Antibody side chains at the interface with a DUF951 protein

A glutamate lies on a β-strand of the target, a bacterial DUF951 domain-containing protein, its acidic side chain conspicuous in a site rich in valine and arginine. The binder is an antibody Fv, and residues are numbered sequentially along each chain. All structures and binding effects described here are computed, so experiments might show something different.

Target sequence: MIEISAPIYLGDVVEMRKPHPCGGKQWEVVRVGADIGLVCLTCGRRVLLPRRNFARGVKKFIRRGTPPPAEQQIF

Starting Fv: VH: QVQLQESGPGLVKPSQTLSLTCSFSGFSNPVIALYFGWIRQPSGKGLEWLAHILGQGYAFYNPSLKSRLTISKDTSKNQVSLKITSVTAADTAVYFCARLNPDATSFYSWGQGTLVTVSS VL: DIQMTQSTSSLSASVGDRVTITCRASQSVRNELNWYQQKPGKAVKLLIYWASSLQSGVPSRFSGSGSGTDYTLTISSLQQEDFATYFCQQGYGYPLTFGQGTKLEIK

Co-folded model of the target and the binder:
């Protein structure tokens, strides 16, 4: 379970609570912005989720990607 | 400003394994966020996508060659590799490595390519 | 597999002309369509991604349009350096596939 404000990094691998229709549950984060871009690691299908929807749907982080430089963490 | 340089054997005999290496340099981002693919072009013909690899090493392959292909990334050596087993004359082509934008599934920066000829 | 068809394999035009190159997919690719330029002796160059987004460093005379199954690349005023072969590529489904190419020749 992650909080809505949890940091999200490019290259994060997450397990989602809801499987993709292909049966895959693991995703890699390939875009971090107002929306979160994900690639299903089973079938390669891309999805774009609002950050809030991503945070609610993440079951756990499998592997962490690379954090942005500290000066780029504005908020 | 990331530079890509393919390296390959030039000539390979039928039934052997073709090994290709793409060296990359000049990047400012962490290597884990770098995404790469391999595309080939037989002489005078169109482009064929072979494989691509995501930041954590997960890979996707062209099904027509899936059992023969292996793509890997070695972040300690700044290299992406492709192996094609059991080659035939049909594998003769120029082989390109390219940087992938996984959000658009587009290849936005290409190496110059390396010719591989499969001949007895 | 999603087939990408460029119905014109070769096209002749003059410097200054407006040129359009078409690409048709065998099923909707939902604007996940990219355009590339290949010149003899040079690396392949991405021009357009997501059907209509101009890649950084590409001259503004290049533009893309279309949706669903039908896409076009337009060069608004053809330059000498635009003599090349142009490929479309869909990024929607696996395997990723390219059109056969359209060679643009100067009259």
């Amino acid at each position: 379970m992650i909080e809505i404000s949890a940091p999200i990094y490019l290259g994060d691998v997450v397990e989602m609570r809801k499987p993709h229709p292909c049966g895959g549950k693991q995703w890699e984060v390939v875009r971090v912005g107002a929306d979160i871009g994900l690639v299903c690691l089973t079938c390669g299908r891309r999805v774009l989720l609002p950050r809030r929807n991503f945070a609610r749907g993440v079951k756990k982080f499998i592997r962490r990607g690379t954090p942005p430089p500290a000066e780029q963490q504005i908020f | 400003q990331v530079q890509l340089q393919e390296s390959g054997p030039g000539l390979v005999k039928p039934s052997q394994t073709l090994s290709l290496t793409c060296s990359f340099s000049g990047f400012s981002n962490p290597v884990i966020a770098l995404y790469f693919g391999w595309i080939r072009q037989p002489s005078g013909k169109g482009l064929e996508w072979l494989a691509h690899i995501l930041g954590q090493g997960y890979a996707f392959y062209n099904p027509s060659l899936k059992s023969r292909l292996t793509i890997s990334k070695d972040t300690s050596k700044n290299q992406v590799s492709l192996k094609i087993t059991s080659v035939t004359a049909a594998d003769t082509a120029v082989y390109f490595c390219a940087r992938l934008n996984p959000d658009a599934t587009s290849f936005y920066s290409w190496g110059q390519g390396t010719l591989v000829t499969v001949s007895s | 597999d999603i087939q990408m068809t460029q119905s014109t394999s070769s096209l002749s035009a003059s410097v200054g002309d407006r040129v359009t190159i078409t690409c048709r997919a065998s099923q909707s690719v939902r604007n996940e369509l990219n355009w590339y330029q290949q010149k003899p002796g040079k690396a392949v160059k991405l021009l357009i991604y997501w059907a209509s987004s101009l890649q950084s460093g590409v001259p503004s005379r290049f533009s893309g349009s279309g949706s669903g199954t039908d896409y076009t690349l337009t060069i608004s005023s053809l330059q000498q350096e635009d003599f090349a072969t142009y490929f479309c590529q869909q990024g929607y489904g696996y395997p990723l596939t390219f059109g056969q190419g359209t060679k643009l020749e100067i009259k």

Each mutant is compared with the parent sequence, the best design up to that point. The first is heavy-chain P30N+Q56K. P30 has no stable contact, whereas Q56 hydrogen-bonds to the backbone of target G11 and R64, rests against target V13, E28 and R63, and bonds to E28 through its own backbone. The mutant scores far below the parent sequence. It cannot be placed reliably on the target. Lysine may be unable to replace the amide's hydrogen bonds, although either edit could be responsible.

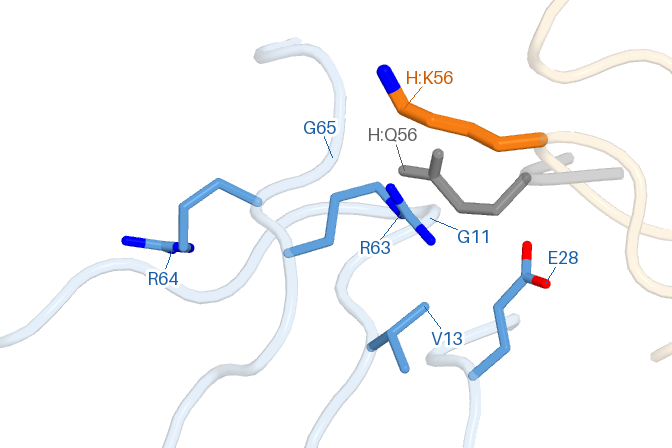
Heavy-chain Q56K is shown with the old side chain in gray, the new in orange, and target residues including G11, E28 and R64 in blue. Here and below, any dashes link polar atoms that lie close in one sampled model; the text goes by what most predictions agree on, which may be fewer bonds.

Heavy-chain F60Y adds a hydroxyl to a ring lying against target V39, L41 and G44. Predicted binding is reduced. Tyrosine keeps G44 and hydrogen-bonds to the target C40 backbone but leaves V39 and L41, suggesting that the polar bond does not repay the lost hydrophobic packing.

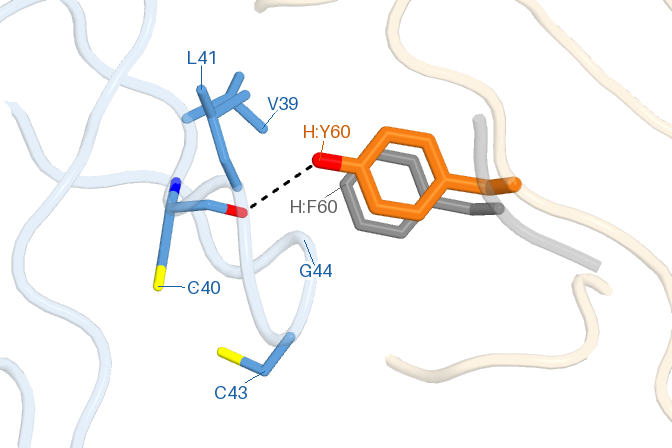
Heavy-chain F60Y appears with target V39, C40, L41 and G44.

Heavy-chain Q56E+T105S alters both the glutamine bonded to target G11 and R64 and a threonine hydrogen-bonded to target R46. This pair scores below the parent sequence, and its binding geometry is uncertain. A glutamate side chain cannot donate hydrogen bonds and may be repelled by target E28, but the serine could also contribute.

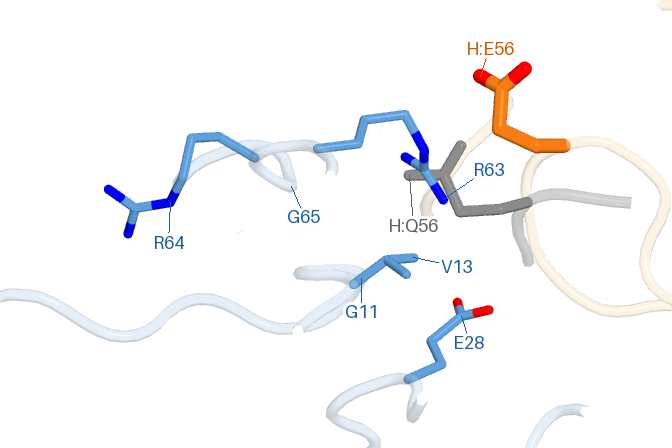
Heavy-chain Q56E is drawn with target G11, E28, R63 and R64.

Light-chain E32D shortens a side chain that forms a salt bridge with target R46. Predicted binding is essentially unchanged, and the edit is not kept. Aspartate makes the same bridge, so either length appears adequate.

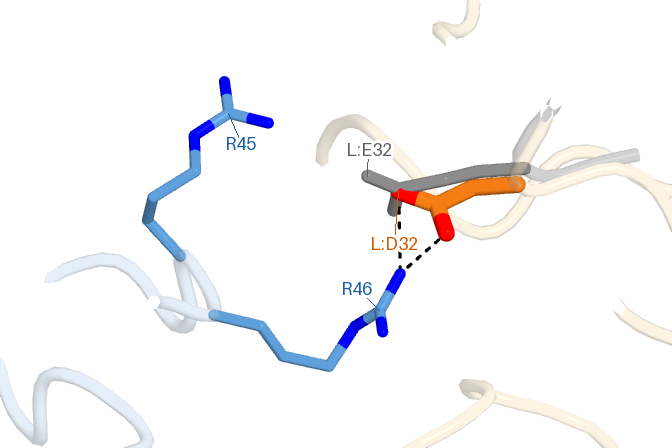
Light-chain E32D appears with target R45 and R46.

Heavy-chain L54D replaces a leucine in contact with target E28 and V39. The result is a large reduction in predicted binding, with no dependable model of the complex. Aspartate probably sacrifices nonpolar contact while setting a negative charge against E28.

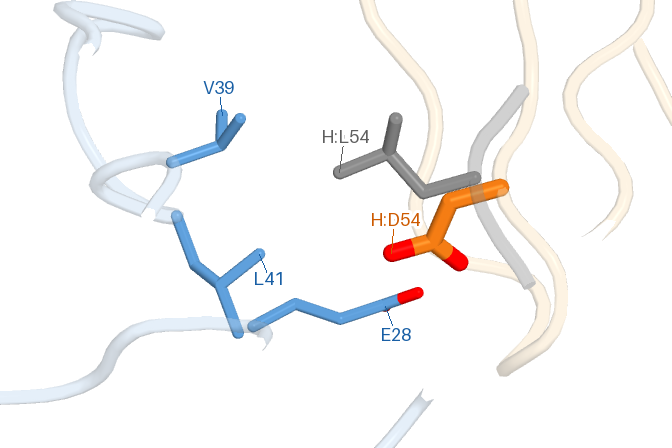
Heavy-chain L54D is overlaid on the earlier design's pose, with target E28, V39 and L41.

In heavy-chain L34R+Q56E, a leucine without lasting target contact changes along with the glutamine that reaches target G11 and R64. The mutant scores far below the parent sequence, and its placement is unresolved. The drop exceeds that of Q56E+T105S, so arginine may add a penalty, perhaps by disturbing its own loop.

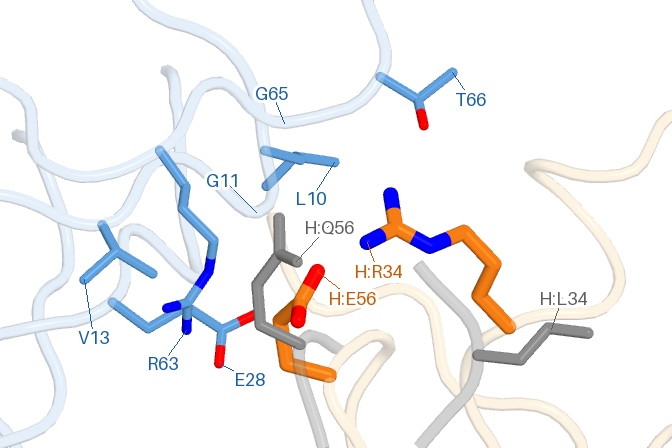
Heavy-chain L34R+Q56E is shown with target L10, G11, E28 and R63.

Heavy-chain A33L enlarges a CDR-H1 residue that makes no consistent contact. Predicted binding improves, and the edit enters the parent sequence. Leucine reaches target L10, a hydrophobic pairing that plausibly explains the gain. Meanwhile, heavy-chain Y35 trades contact with target V30 for a hydrogen bond to target E28, and heavy-chain Q56 stops packing against E28.

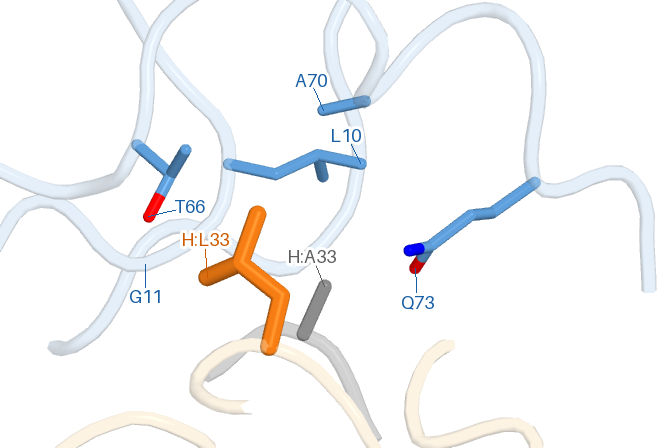
Heavy-chain A33L appears with target L10, G11 and T66.

Heavy-chain L33W replaces that leucine, now resting on target L10, with tryptophan. It scores below the parent sequence. The indole retains L10, spreads over target P67, P68 and P69, and hydrogen-bonds to the target T66 backbone. These added contacts do not explain the decline, though accommodating so large a ring may carry a cost.

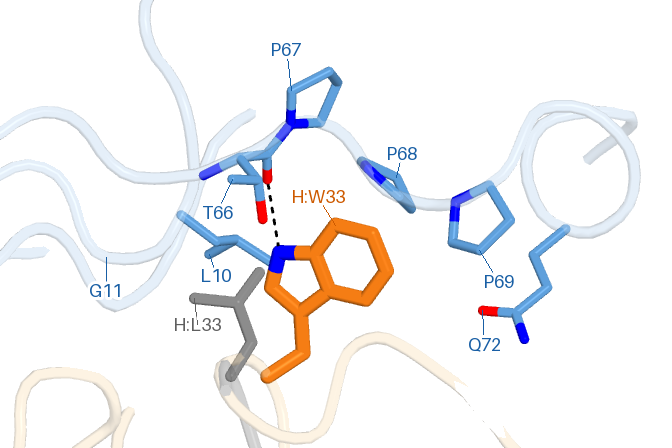
Heavy-chain L33W is drawn with target L10 and T66 through P69.

Heavy-chain F60Y + light-chain Q55I changes the ring on target V39, L41 and G44 together with a glutamine that grazes target F75. Predicted binding is sharply reduced, and no trustworthy arrangement emerges. F60Y is already unfavorable alone; the steeper fall may reflect the isoleucine or the altered parent sequence.

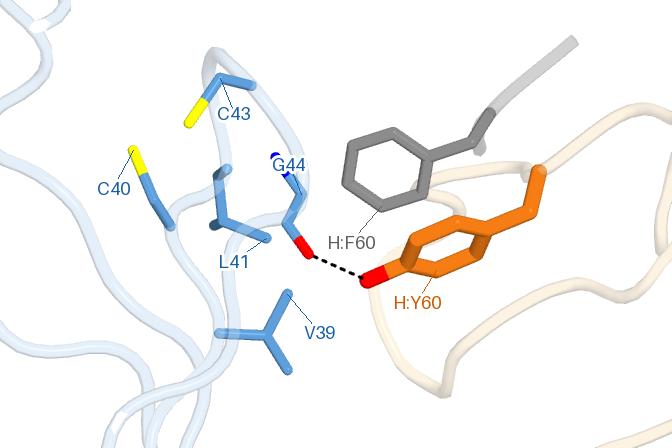
Heavy-chain F60Y is shown with target V39, L41, C43 and G44.

Heavy-chain A104T + light-chain Y94M replaces an alanine at the edge of target R46 and a tyrosine lying on target G44. The mutant scores above the parent sequence, and both edits are carried forward. Methionine still covers G44, while threonine makes no persistent contact. The contacts offer no clear reason for the gain, and neither edit can be credited alone.

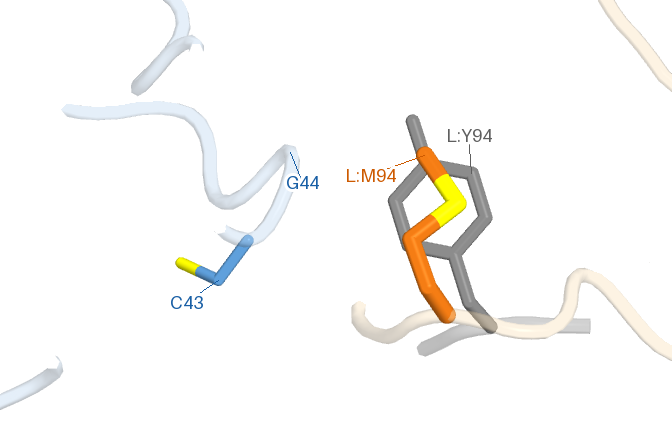
Light-chain Y94M appears with target C43 and G44.

Heavy-chain D103E + light-chain G91D involves an aspartate salt-bridged to target R31 and R46 and a glycine that only brushes R46. Together they reduce predicted binding. Heavy-chain E103 keeps the R31 bridge, but the R46 bridge passes to light-chain D91. Light-chain E32 loses the bridge it makes to target R45 in the parent sequence, light-chain M94 leaves target G44, and heavy-chain Y108 leaves target F75. Rearranging the acids may therefore unsettle neighboring contacts.

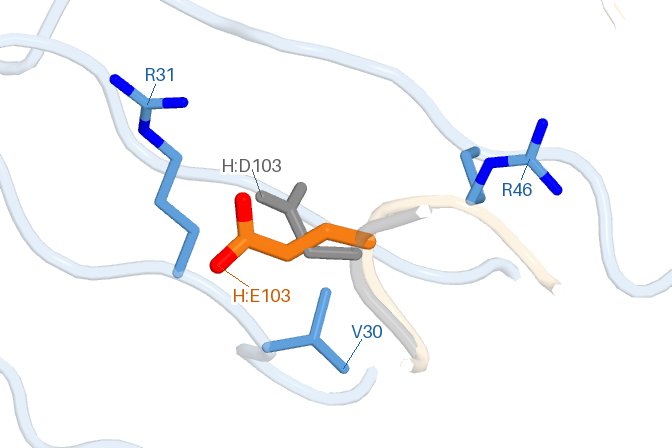
Heavy-chain D103E is drawn with target V30, R31 and R46.

Heavy-chain Q56E + light-chain M94Y changes the amide bonded to target G11 and R64 and returns the methionine on target G44 to tyrosine. This combination scores far below the parent sequence. Tyrosine retains G44, but glutamate loses the glutamine's hydrogen bonds and touches only target R63. Heavy-chain G55, F60 and Y108 also lose contacts with target E28, V39 and F75, respectively. Repulsion from E28 is a plausible cause, though the reversion may share responsibility.

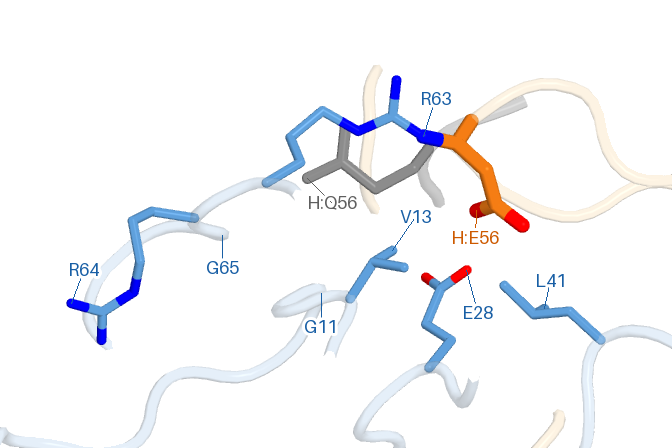
Heavy-chain Q56E appears with target G11, V13, E28 and R63.

Heavy-chain P30S+F36A replaces a proline in marginal contact with target T66 and a phenylalanine with no regular target partner. Predicted binding is improved, so both edits join the parent sequence. Serine merely skims target Q73, alanine makes no stable contact, and heavy-chain Y108 leaves target F75. The contacts do not account for the gain, which might arise from a change in CDR-H1 shape.

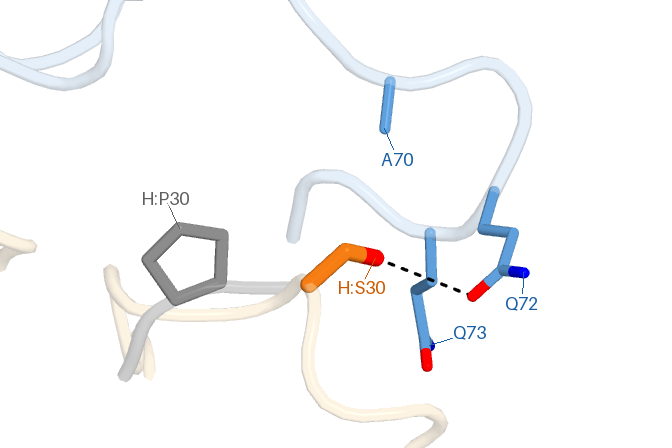
Heavy-chain P30S is shown with target A70, Q72 and Q73, the old binder superposed on the new pose.

Heavy-chain F27H exchanges a ring that has no sustained contact with the target. The mutant scores about level with the parent sequence, which is retained. Histidine likewise finds no partner, consistent with a position outside the interface.

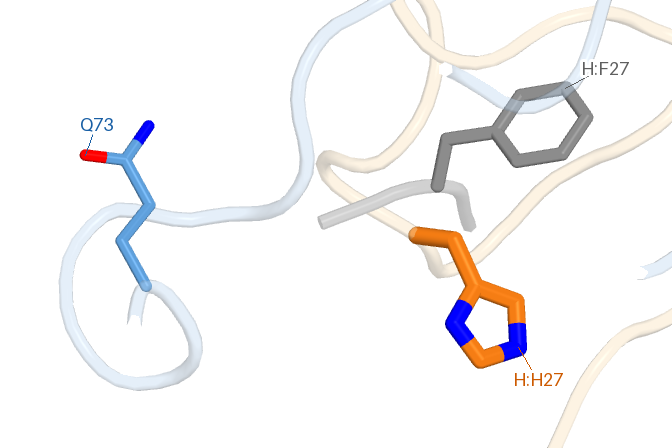
Heavy-chain F27H appears with target Q73.

Heavy-chain P102Y replaces the CDR-H3 proline seated on target V30. Predicted binding is greatly reduced. Tyrosine keeps V30, reaches target V39 and hydrogen-bonds to the target G44 backbone, but heavy-chain D103 loses its salt bridge to target R46, and light-chain M94 leaves G44. The bulkier, less constrained residue probably displaces its neighbors.

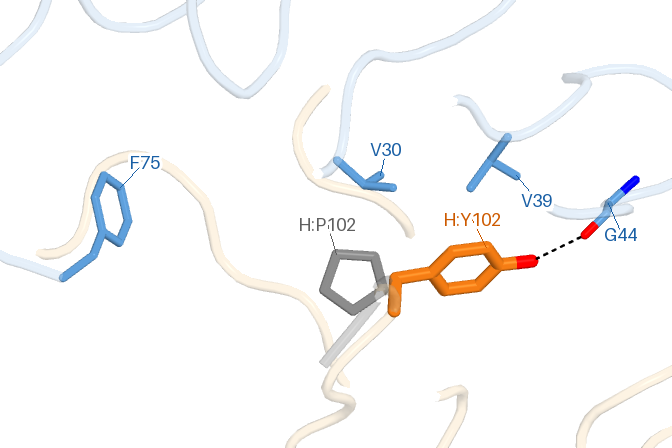
Heavy-chain P102Y is drawn with target V30, V39 and G44.

The best design overall combines heavy-chain P30S+A33L+F36A+A104T with light-chain Y94M. It scores far above the start, and its interface is predicted with confidence.

Final Fv: VH: QVQLQESGPGLVKPSQTLSLTCSFSGFSNSVILLYAGWIRQPSGKGLEWLAHILGQGYAFYNPSLKSRLTISKDTSKNQVSLKITSVTAADTAVYFCARLNPDTTSFYSWGQGTLVTVSS VL: DIQMTQSTSSLSASVGDRVTITCRASQSVRNELNWYQQKPGKAVKLLIYWASSLQSGVPSRFSGSGSGTDYTLTISSLQQEDFATYFCQQGYGMPLTFGQGTKLEIK

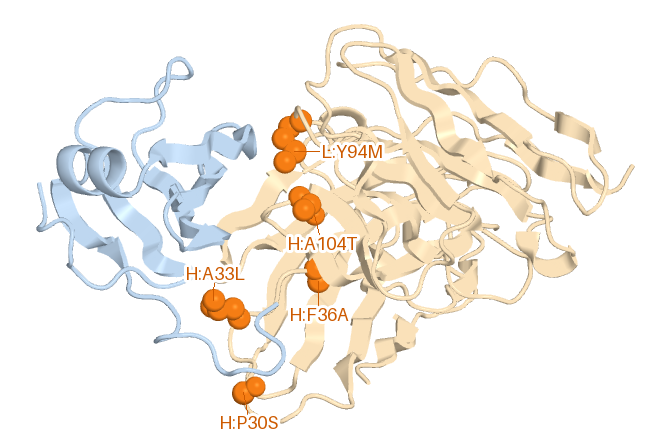
The final complex shows the target in pale blue and the binder in pale orange, with side chains that differ from the start as orange spheres.

Around target E28, the predictions favor uncharged partners: hydrogen bonds from heavy-chain Y35 and the heavy-chain G55 backbone, and a glutamine at heavy-chain 56 that also reaches the backbone of target G11 and R64. Every mutant placing a charge at 56 scores lower, although each carries a second edit. The nonpolar surface favors leucine at heavy-chain 33 against target L10, leucine at heavy-chain 54 against target V39, phenylalanine at heavy-chain 60 over target V39 and L41, and proline at heavy-chain 102 on target V30.

The target's arginines are met by acids, with heavy-chain D103 bridging R31 and R46 and light-chain E32 bridging R45. Methionine at light-chain 94 covers target G44, though its individual benefit is unresolved. The predictions disfavor negative charge near target E28, a hydroxyl at heavy-chain 60, bulky aromatics at heavy-chain 33 and 102, and lengthening heavy-chain D103 while adding another acid nearby. Side chains that fit without displacing their neighbors appear to serve predicted binding better than those that simply touch more of the target.